The binder covers a loop-rich surface of an FCP1 homology domain-containing protein from Pseudomonas, where exposed hydrophobic side chains lie beside clusters of acidic and basic residues.

Target sequence: MIIFLDIDGVLHPLFPRRDRPPSESEPLAYLPRFSAVLRDFPSTKVVISSTWRVRRTLDELRSLFPQDLQSQIIGATPSFPDSRRPGGREAEAMSWLDSHPEHKSWIALDDCAVCWFSMSKLIFCNDGFRSEEDAQLRCALSYELLDS

The starting binder is a helical miniprotein of 66 residues: MDREYYEIYRDFEFLLEAFDPEEAMERMREKYPDLTLDDVIEIVEFFHIFGQLDDEEVEDILRAYQ

Here is the predicted structure of the unmutated complex.
Amino acid sequence: MIIFLDIDGVLHPLFPRRDRPPSESEPLAYLPRFSAVLRDFPSTKVVISSTWRVRRTLDELRSLFPQDLQSQIIGATPSFPDSRRPGGREAEAMSWLDSHPEHKSWIALDDCAVCWFSMSKLIFCNDGFRSEEDAQLRCALSYELLDS
Amino acid sequence: MDREYYEIYRDFEFLLEAFDPEEAMERMREKYPDLTLDDVIEIVEFFHIFGQLDDEEVEDILRAYQ
């Protein structure tokens, strides 16, 4: 299973949030929760679909993650000029899958719902990967294991 | 706090990905005519602290918004 992963609005809030504990207003504040999912589903791979990929190499993106999980971070989507248009991130993700035919099943973890058309594949993040998003992702990954 | 606030930060992020600072800020002014320089300073400082922007990018954006 491939997770197309956004960073801003997923691994930390997109904007300053005074309605959340201060510990959740730090860079990558939600990364420990996401990391726990990757540890529980070690066959899952991550492809970065974030604006962070525009100015960073794959090795730099991997270094954001705990060392034991870096091998699960296998790529980044191509950057198209229309990424924000309806379905724009899905188009980038489908281009990545077209060049990696060994990978067939996917989900997206993103706070930009308009960027995706395949709503059944999107786990919408409400400005952070919190307990509700965690439960939805674990449900989707568990279902994929049963189908494979 | 505010869903409009979230939309401003999201547009800011995506426009800077898609366009150079001068065009991105022109589009921000058109969509958010009430957005002040102080508002933009707050946004870029947040993105700077969170690692999205380096010092040079912050300077370029602030110059373009004036």

All structures and outcomes here are computed, not measured: each effect comes from comparing how a structure prediction model rates two interfaces. Every variant is judged against the parent sequence, the best design up to that point.

## Variant 1: Y6M and R10F

On the binder's first helix, Y6 rests against the target's L14 and F15 and hydrogen-bonds to its D111, while R10 touches L14. With Y6M and R10F, predicted affinity decreases. The model cannot place this variant confidently, so its contacts are unknown. Both swaps remove polar groups near an aspartate, a plausible cost.

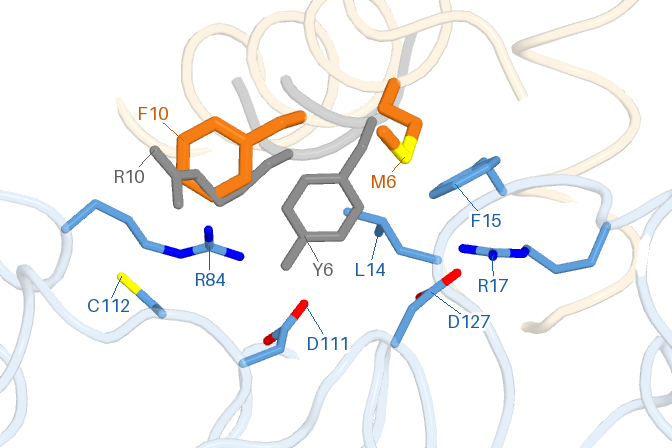
Y6M and R10F near the target's L14, F15 and D111, with old side chains gray, new ones orange and target residues blue. These views use one predicted model apiece and draw its polar contacts as dashes; the text follows the consensus of the predictions, so the two can differ.

## Variant 2: Y6D and F46Q

Y6D replaces the same tyrosine, and F46Q replaces a third-helix ring lying on the target's L14, F15 and P16. Computed binding goes down sharply, and no reliable pose emerges. Losing two rings probably uncovers this hydrophobic loop, and the new aspartate may repel the target's D111.

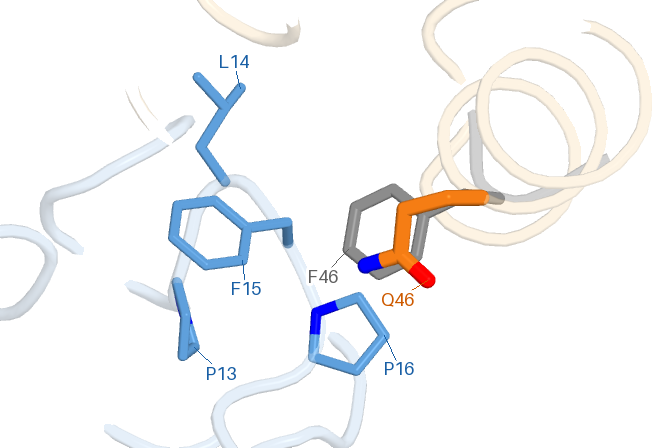
F46Q beside target residues P13 to P16.

## Variant 3: D11N and A18E

D11N and A18E alter first-helix residues with no stable hold on the target. Predicted affinity is essentially unchanged, and the parent sequence stays. N11 only brushes the target's R84, and E18 its P81 and D82, apparently too lightly to matter.

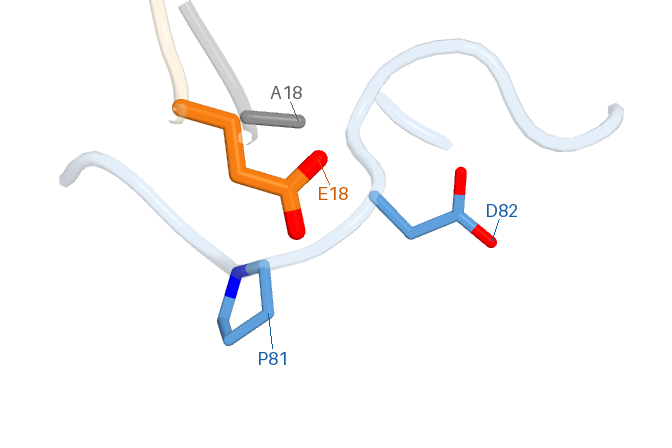
A18E with the target's P81 and D82.

## Variant 4: F14Q and F46L

The binder's F14 sits among the target's T51, R84, R89, C112 and C115. F14Q is paired with F46L, at the ring covering target residues L14 to P16. The variant underperforms badly in silico and has no trustworthy pose. Flat rings suit both arginine side chains and hydrophobic loops, so either loss could be responsible.

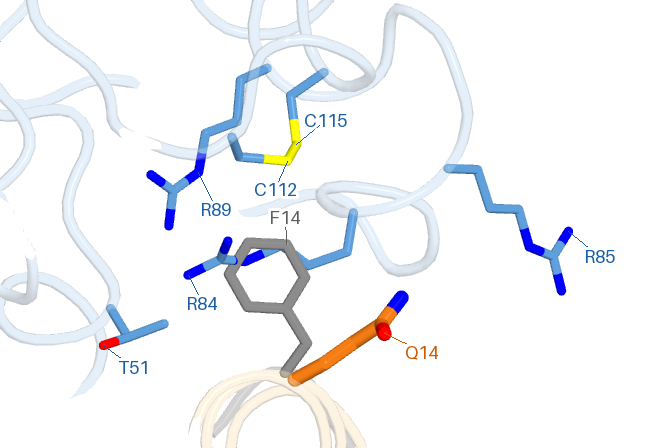
F14Q among the target's T51, R84, R89, C112 and C115.

## Variant 5: E13K and F50N

E13K reverses the charge of a binder residue that hydrogen-bonds to the target's T51 and lies near its D8. F50N removes a ring packed against the target's H12, S25, E26 and P27. Computed binding goes down, leaving the pose uncertain. Lysine should suit an acidic neighbor, which makes the lost ring the likelier cause, though this pair cannot establish it.

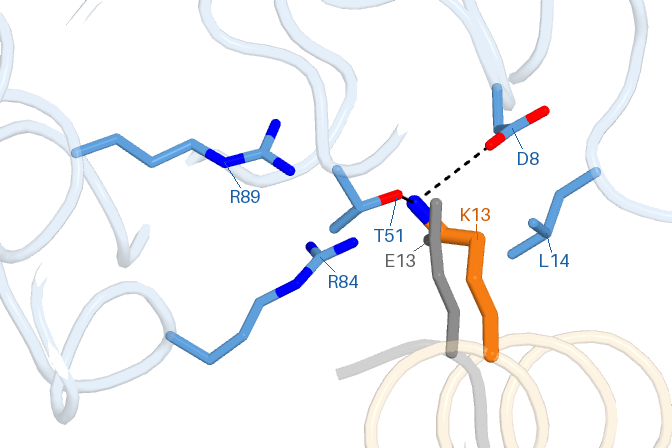
E13K near the target's D8, L14 and T51.

## Variant 6: D2E

D2, at the start of the binder's first helix, just grazes the target's F15. With the single swap D2E, predicted affinity increases, and the variant becomes the parent sequence.

E2 packs against F15 and forms a salt bridge with the target's R17, despite the like charge of D19 nearby. One extra methylene seems to supply the necessary reach. Farther along, the binder's F14 gains contact with the target's S83, and its E17 a hydrogen bond to S79.

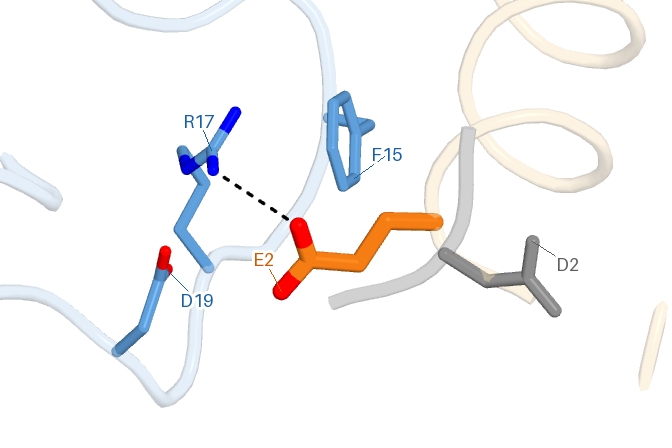
D2E with the target's F15, R17 and D19.

## Variant 7: E7R and I49V

The binder's E7 forms a salt bridge with the target's R84, and its I49 leans on P27. With E7R and I49V, the design performs about as well in silico as the parent sequence, which is retained. R7 finds no lasting partner, while V49 still reaches P27. This particular salt bridge appears dispensable.

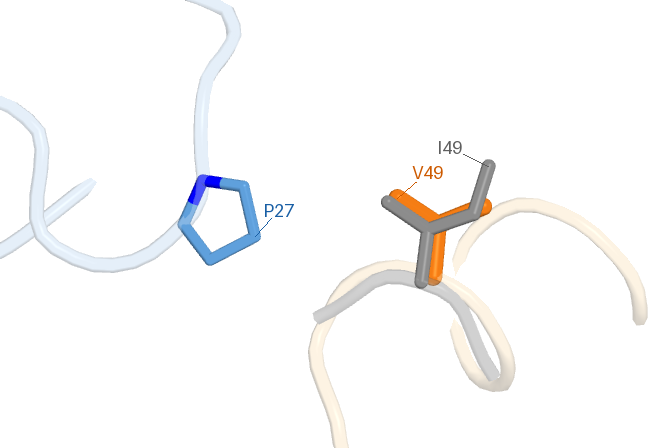
I49V beside the target's P27.

## Variant 8: D11P and E17Q

In the parent sequence, the binder's D11 now pairs with the target's R84. Its E17 bridges to R53 and R89, hydrogen-bonds to S79 and S83, and touches T51 and V54. D11P with E17Q sends computed binding steeply down, without a confident pose. Proline may disrupt the first helix, and neutral glutamine cannot form salt bridges. Either could account for the result.

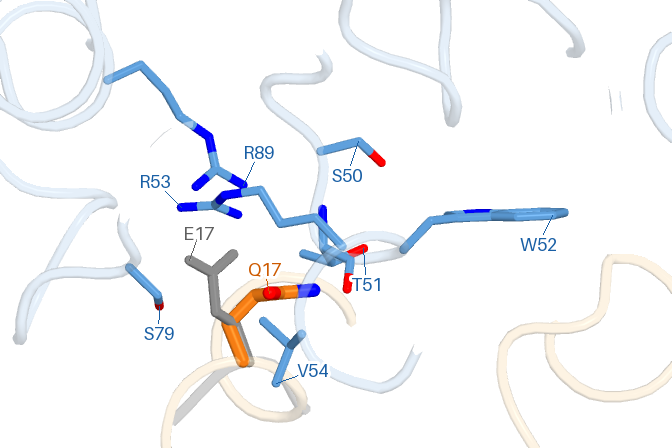
E17Q near the target's T51, R53, S79 and R89, with the variant laid onto the earlier design's pose.

## Variant 9: E2D and Y6F

E2D shortens the binder residue touching the target's F15 and R17, while Y6F removes the hydroxyl from the tyrosine bonded to D111. Predicted affinity decreases greatly.

D2 loses its hold, and F6 keeps the packing on L14 and F15 but no hydrogen bonds. The binder's E17 also loses its bridge to R89. The drop exceeds the earlier gain from D2E, suggesting that the polar tip at position 6 matters too.

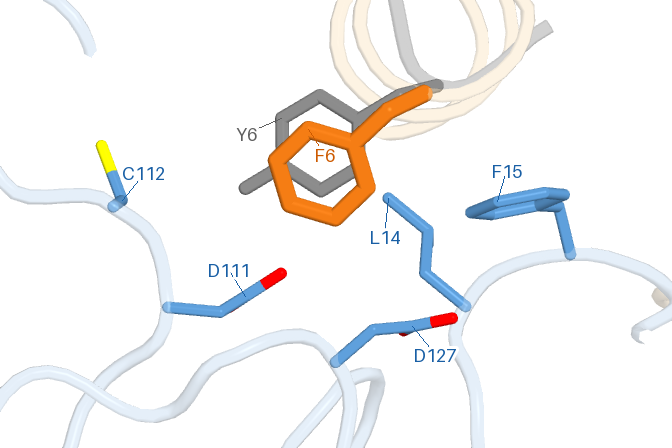
Y6F near the target's L14, F15 and D111.

## Variant 10: L16V and F50L

The binder's L16 makes a backbone hydrogen bond to the target's R55, and F50 spans H12 and S25 to P27. Carrying L16V and F50L, the variant underperforms in silico.

V16 makes no steady contact, L50 reaches only H12 and P27, and the binder's E17 again parts from R89. Leucine may be too small for this site, and valine, a poorer helix former, may add to the cost.

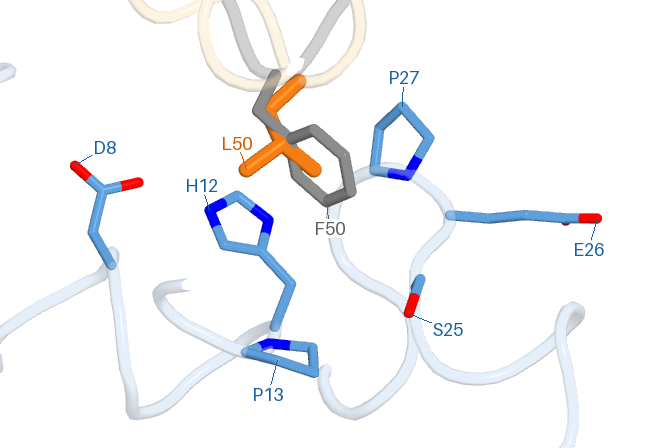
F50L with the target's H12, S25, E26 and P27.

## Variant 11: E7Q and Y9M

E7Q neutralizes a binder salt bridge to the target's R84, and Y9M replaces a ring lying across L14, F15 and P16. Computed binding goes far down, and the model finds no dependable placement. Since position 7 tolerated even arginine, losing the broad tyrosine face is the more likely explanation.

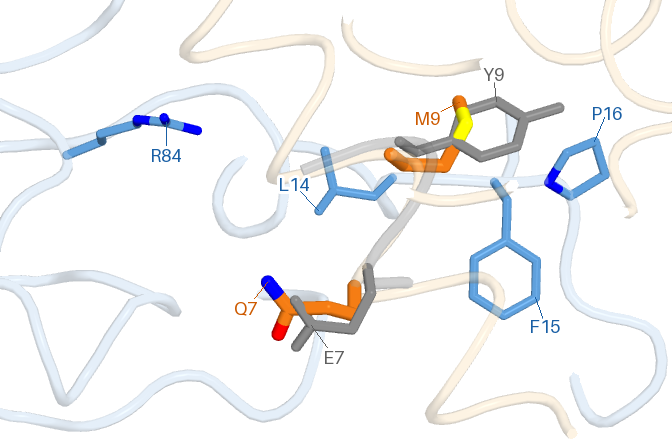
Y9M and E7Q with the target's L14, F15, P16 and R84.

## Variant 12: P21S and F50Y

P21S changes a second-helix residue in glancing contact with the target's R55. F50Y adds a hydroxyl to the ring against H12 and S25 to P27. Predicted affinity decreases.

S21 has no stable contact, whereas Y50 gains hydrogen bonds to the target's backbone at S25 and E26. Elsewhere, the binder's E17 loses R89 and its F14 loses S83. The local contacts do not readily explain the decline, and added hydrogen bonds evidently guarantee nothing.

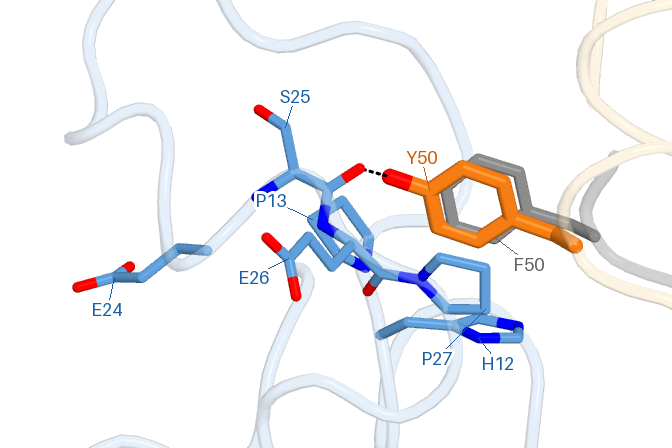
F50Y beside the target's H12, S25, E26 and P27.

## Variant 13: Y6R and I49Y

Y6R replaces the binder tyrosine touching the target's L14, F15 and D111, and I49Y enlarges the residue on P27. The variant outperforms the parent sequence in silico, and both swaps carry forward.

R6 packs on F15 and hydrogen-bonds to the target's N126, although it approaches the like-charged R17. Y49 keeps P27 and adds packing and a hydrogen bond with E26. Arginine, like tyrosine, offers a long body with a polar tip, which may be what position 6 needs. The gain cannot be assigned to either swap alone.

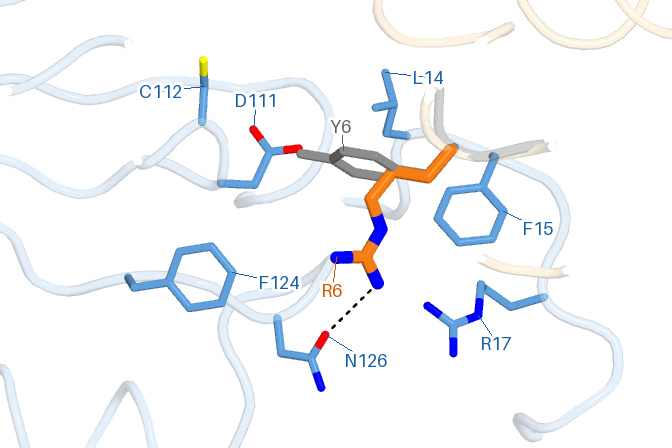
Y6R near the target's F15, R17, D111 and N126.

## Variant 14: E13D and F19S

The binder's E13 touches the target's L14 and T51, close to the acidic D6 and D8, while its loop residue F19 skims R55. After E13D and F19S, computed binding goes down.

D13 hydrogen-bonds to T51 but loses L14 and remains near D8, and S19 is out of steady contact. The binder also loses the bridge from E17 to R89 and the hydrogen bond from Q52 to D8. Shortening the acid probably sacrifices packing while leaving repulsion, though F19S may contribute.

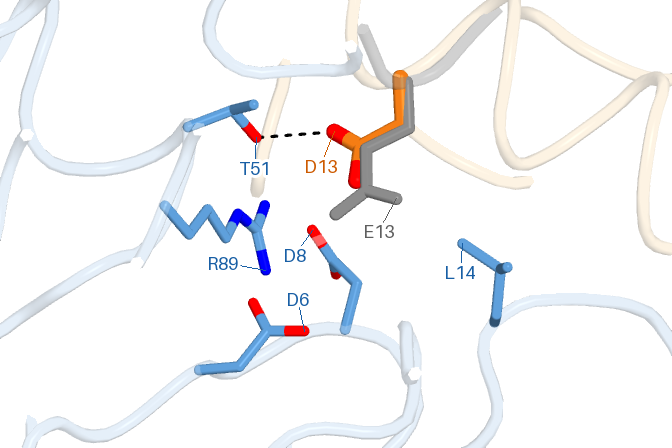
E13D with the target's D6, D8, L14 and T51.

## Variant 15: R10Q and Q52L

The binder's R10 now forms a salt bridge with the target's D111 and touches L14 and C112. Its loop residue Q52 hydrogen-bonds to D8, T51 and W52. With R10Q and Q52L, predicted affinity increases, giving a new parent sequence.

Q10 keeps L14 and hydrogen-bonds to the target's R84, while L52 packs against T51 and W52. The binder's F47 also gains contact with L14, and its E57 a salt bridge with R55. Leucine on tryptophan may repay the lost polar bonds, and glutamine may sit more comfortably than arginine beside R84.

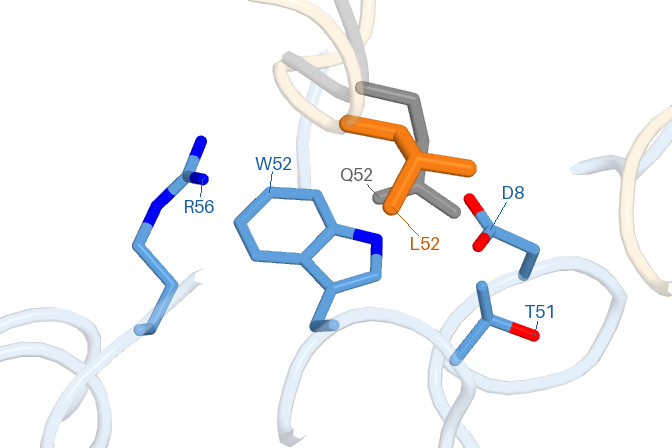
Q52L near the target's D8, T51, W52 and R56.

## Variant 16: R6L and Q10Y

R6L replaces a binder residue that here touches the target's F15 and bonds to the backbone of D111. Q10Y replaces the glutamine touching L14 and bonded to R84. This pair underperforms in silico.

L6 retains F15, and Y10 packs on L14, R84 and C112, but neither keeps its hydrogen bond. As in variant 1, a nonpolar residue at 6 with a ring at 10 seems a poor match for this partly charged surface.

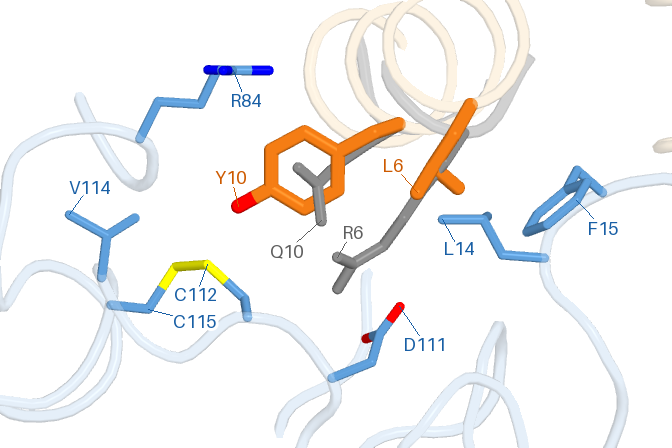
Q10Y and R6L near the target's L14, F15, R84 and D111.

## Variant 17: R27H

R27H alters a second-helix residue with no regular target contact. Computed binding holds about level, and the swap is not kept. H27 likewise stays clear of the target, which probably explains the indifference.

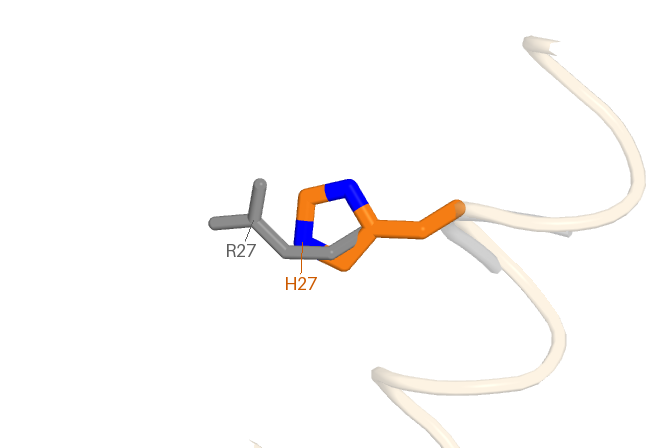
R27H, with no target residue close enough to be drawn.

## Variant 18: E13K and F46Y

E13K reverses the binder's charge beside the target's D6 and D8, where E13 touches L14 and T51. F46Y adds a hydroxyl to the ring on L14, F15 and P16. Computed binding goes up, and both swaps join the parent sequence.

K13 packs against D8 and T51, removing the like-charge clash. Y46 preserves the ring's packing and hydrogen-bonds to the target's backbone at P13 and F15. Both changes plausibly help, despite hydrogen bonds lost from binder positions 10, 16 and 17. The result also strengthens the suspicion that F50N was the liability in variant 5.

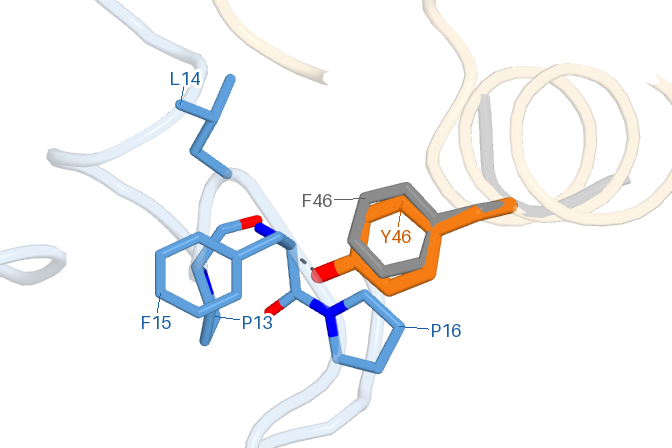
F46Y beside target residues P13 to P16.

## Variant 19: E42P and F47M

On the binder's third helix, E42 lightly touches the target's P16, and F47 packs on L14. With E42P and F47M, predicted affinity decreases drastically, and the pose is unresolved. Proline could distort the helix that presents Y46, Y49 and F50, while methionine gives up an aromatic contact.

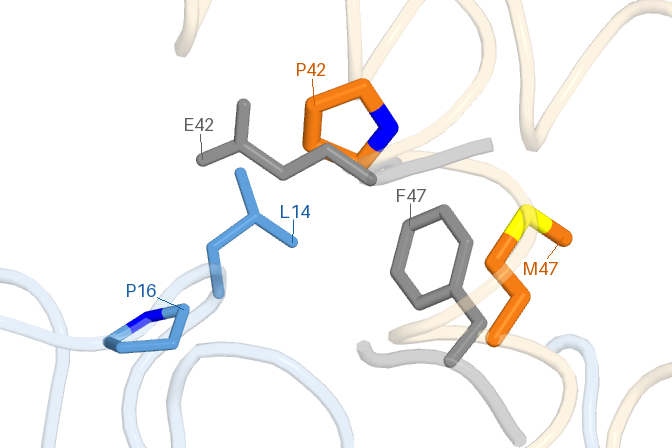
F47M and E42P with the target's L14 and P16.

## What this target favors

The best design is variant 18, which carries D2E, Y6R, R10Q, E13K, F46Y, I49Y and Q52L. It has a confidently modelled interface and far outperforms the starting binder in silico.

Final sequence: MEREYREIYQDFKFLLEAFDPEEAMERMREKYPDLTLDDVIEIVEYFHYFGLLDDEEVEDILRAYQ

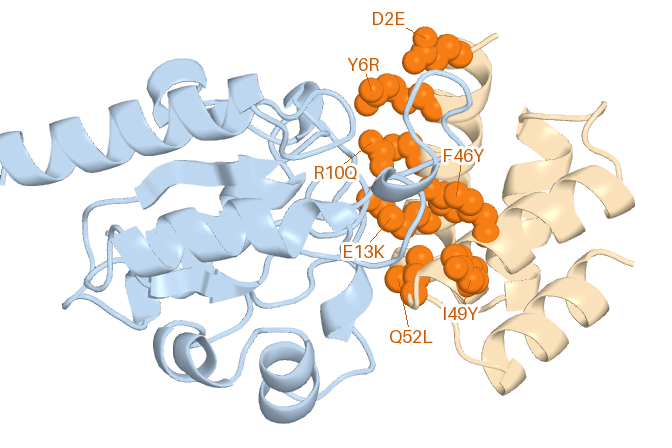
The whole final complex, with the target pale blue, the binder pale orange and side chains that differ from the start as orange spheres.

The predictions favor aromatic cover for the target's L14 to P16, supplied by binder Y5, Y9, Y46 and F47. They also favor phenylalanine at binder position 14, against R84, R89 and C112, and at 50, against H12 and S25 to P27. Tyrosine at 49 suits the target's E26 and P27, and leucine at 52 suits its W52.

Around that packing, the preferred binder has glutamate at 2 to reach the target's R17, glutamate at 17 for R53 and R89, and lysine at 13 beside D8. Position 6 appears to need a long side chain with a polar tip, and position 10 does well with glutamine. Only D2E was shown to help on its own, so the other preferences are inferred from pairs of swaps and from contacts.

The predictions argue against prolines within the contact helices, small or flexible substitutes for the rings at 9, 14, 46, 47 and 50, tyrosine at 50, an acid facing the target's D8, and purely nonpolar residues at 6.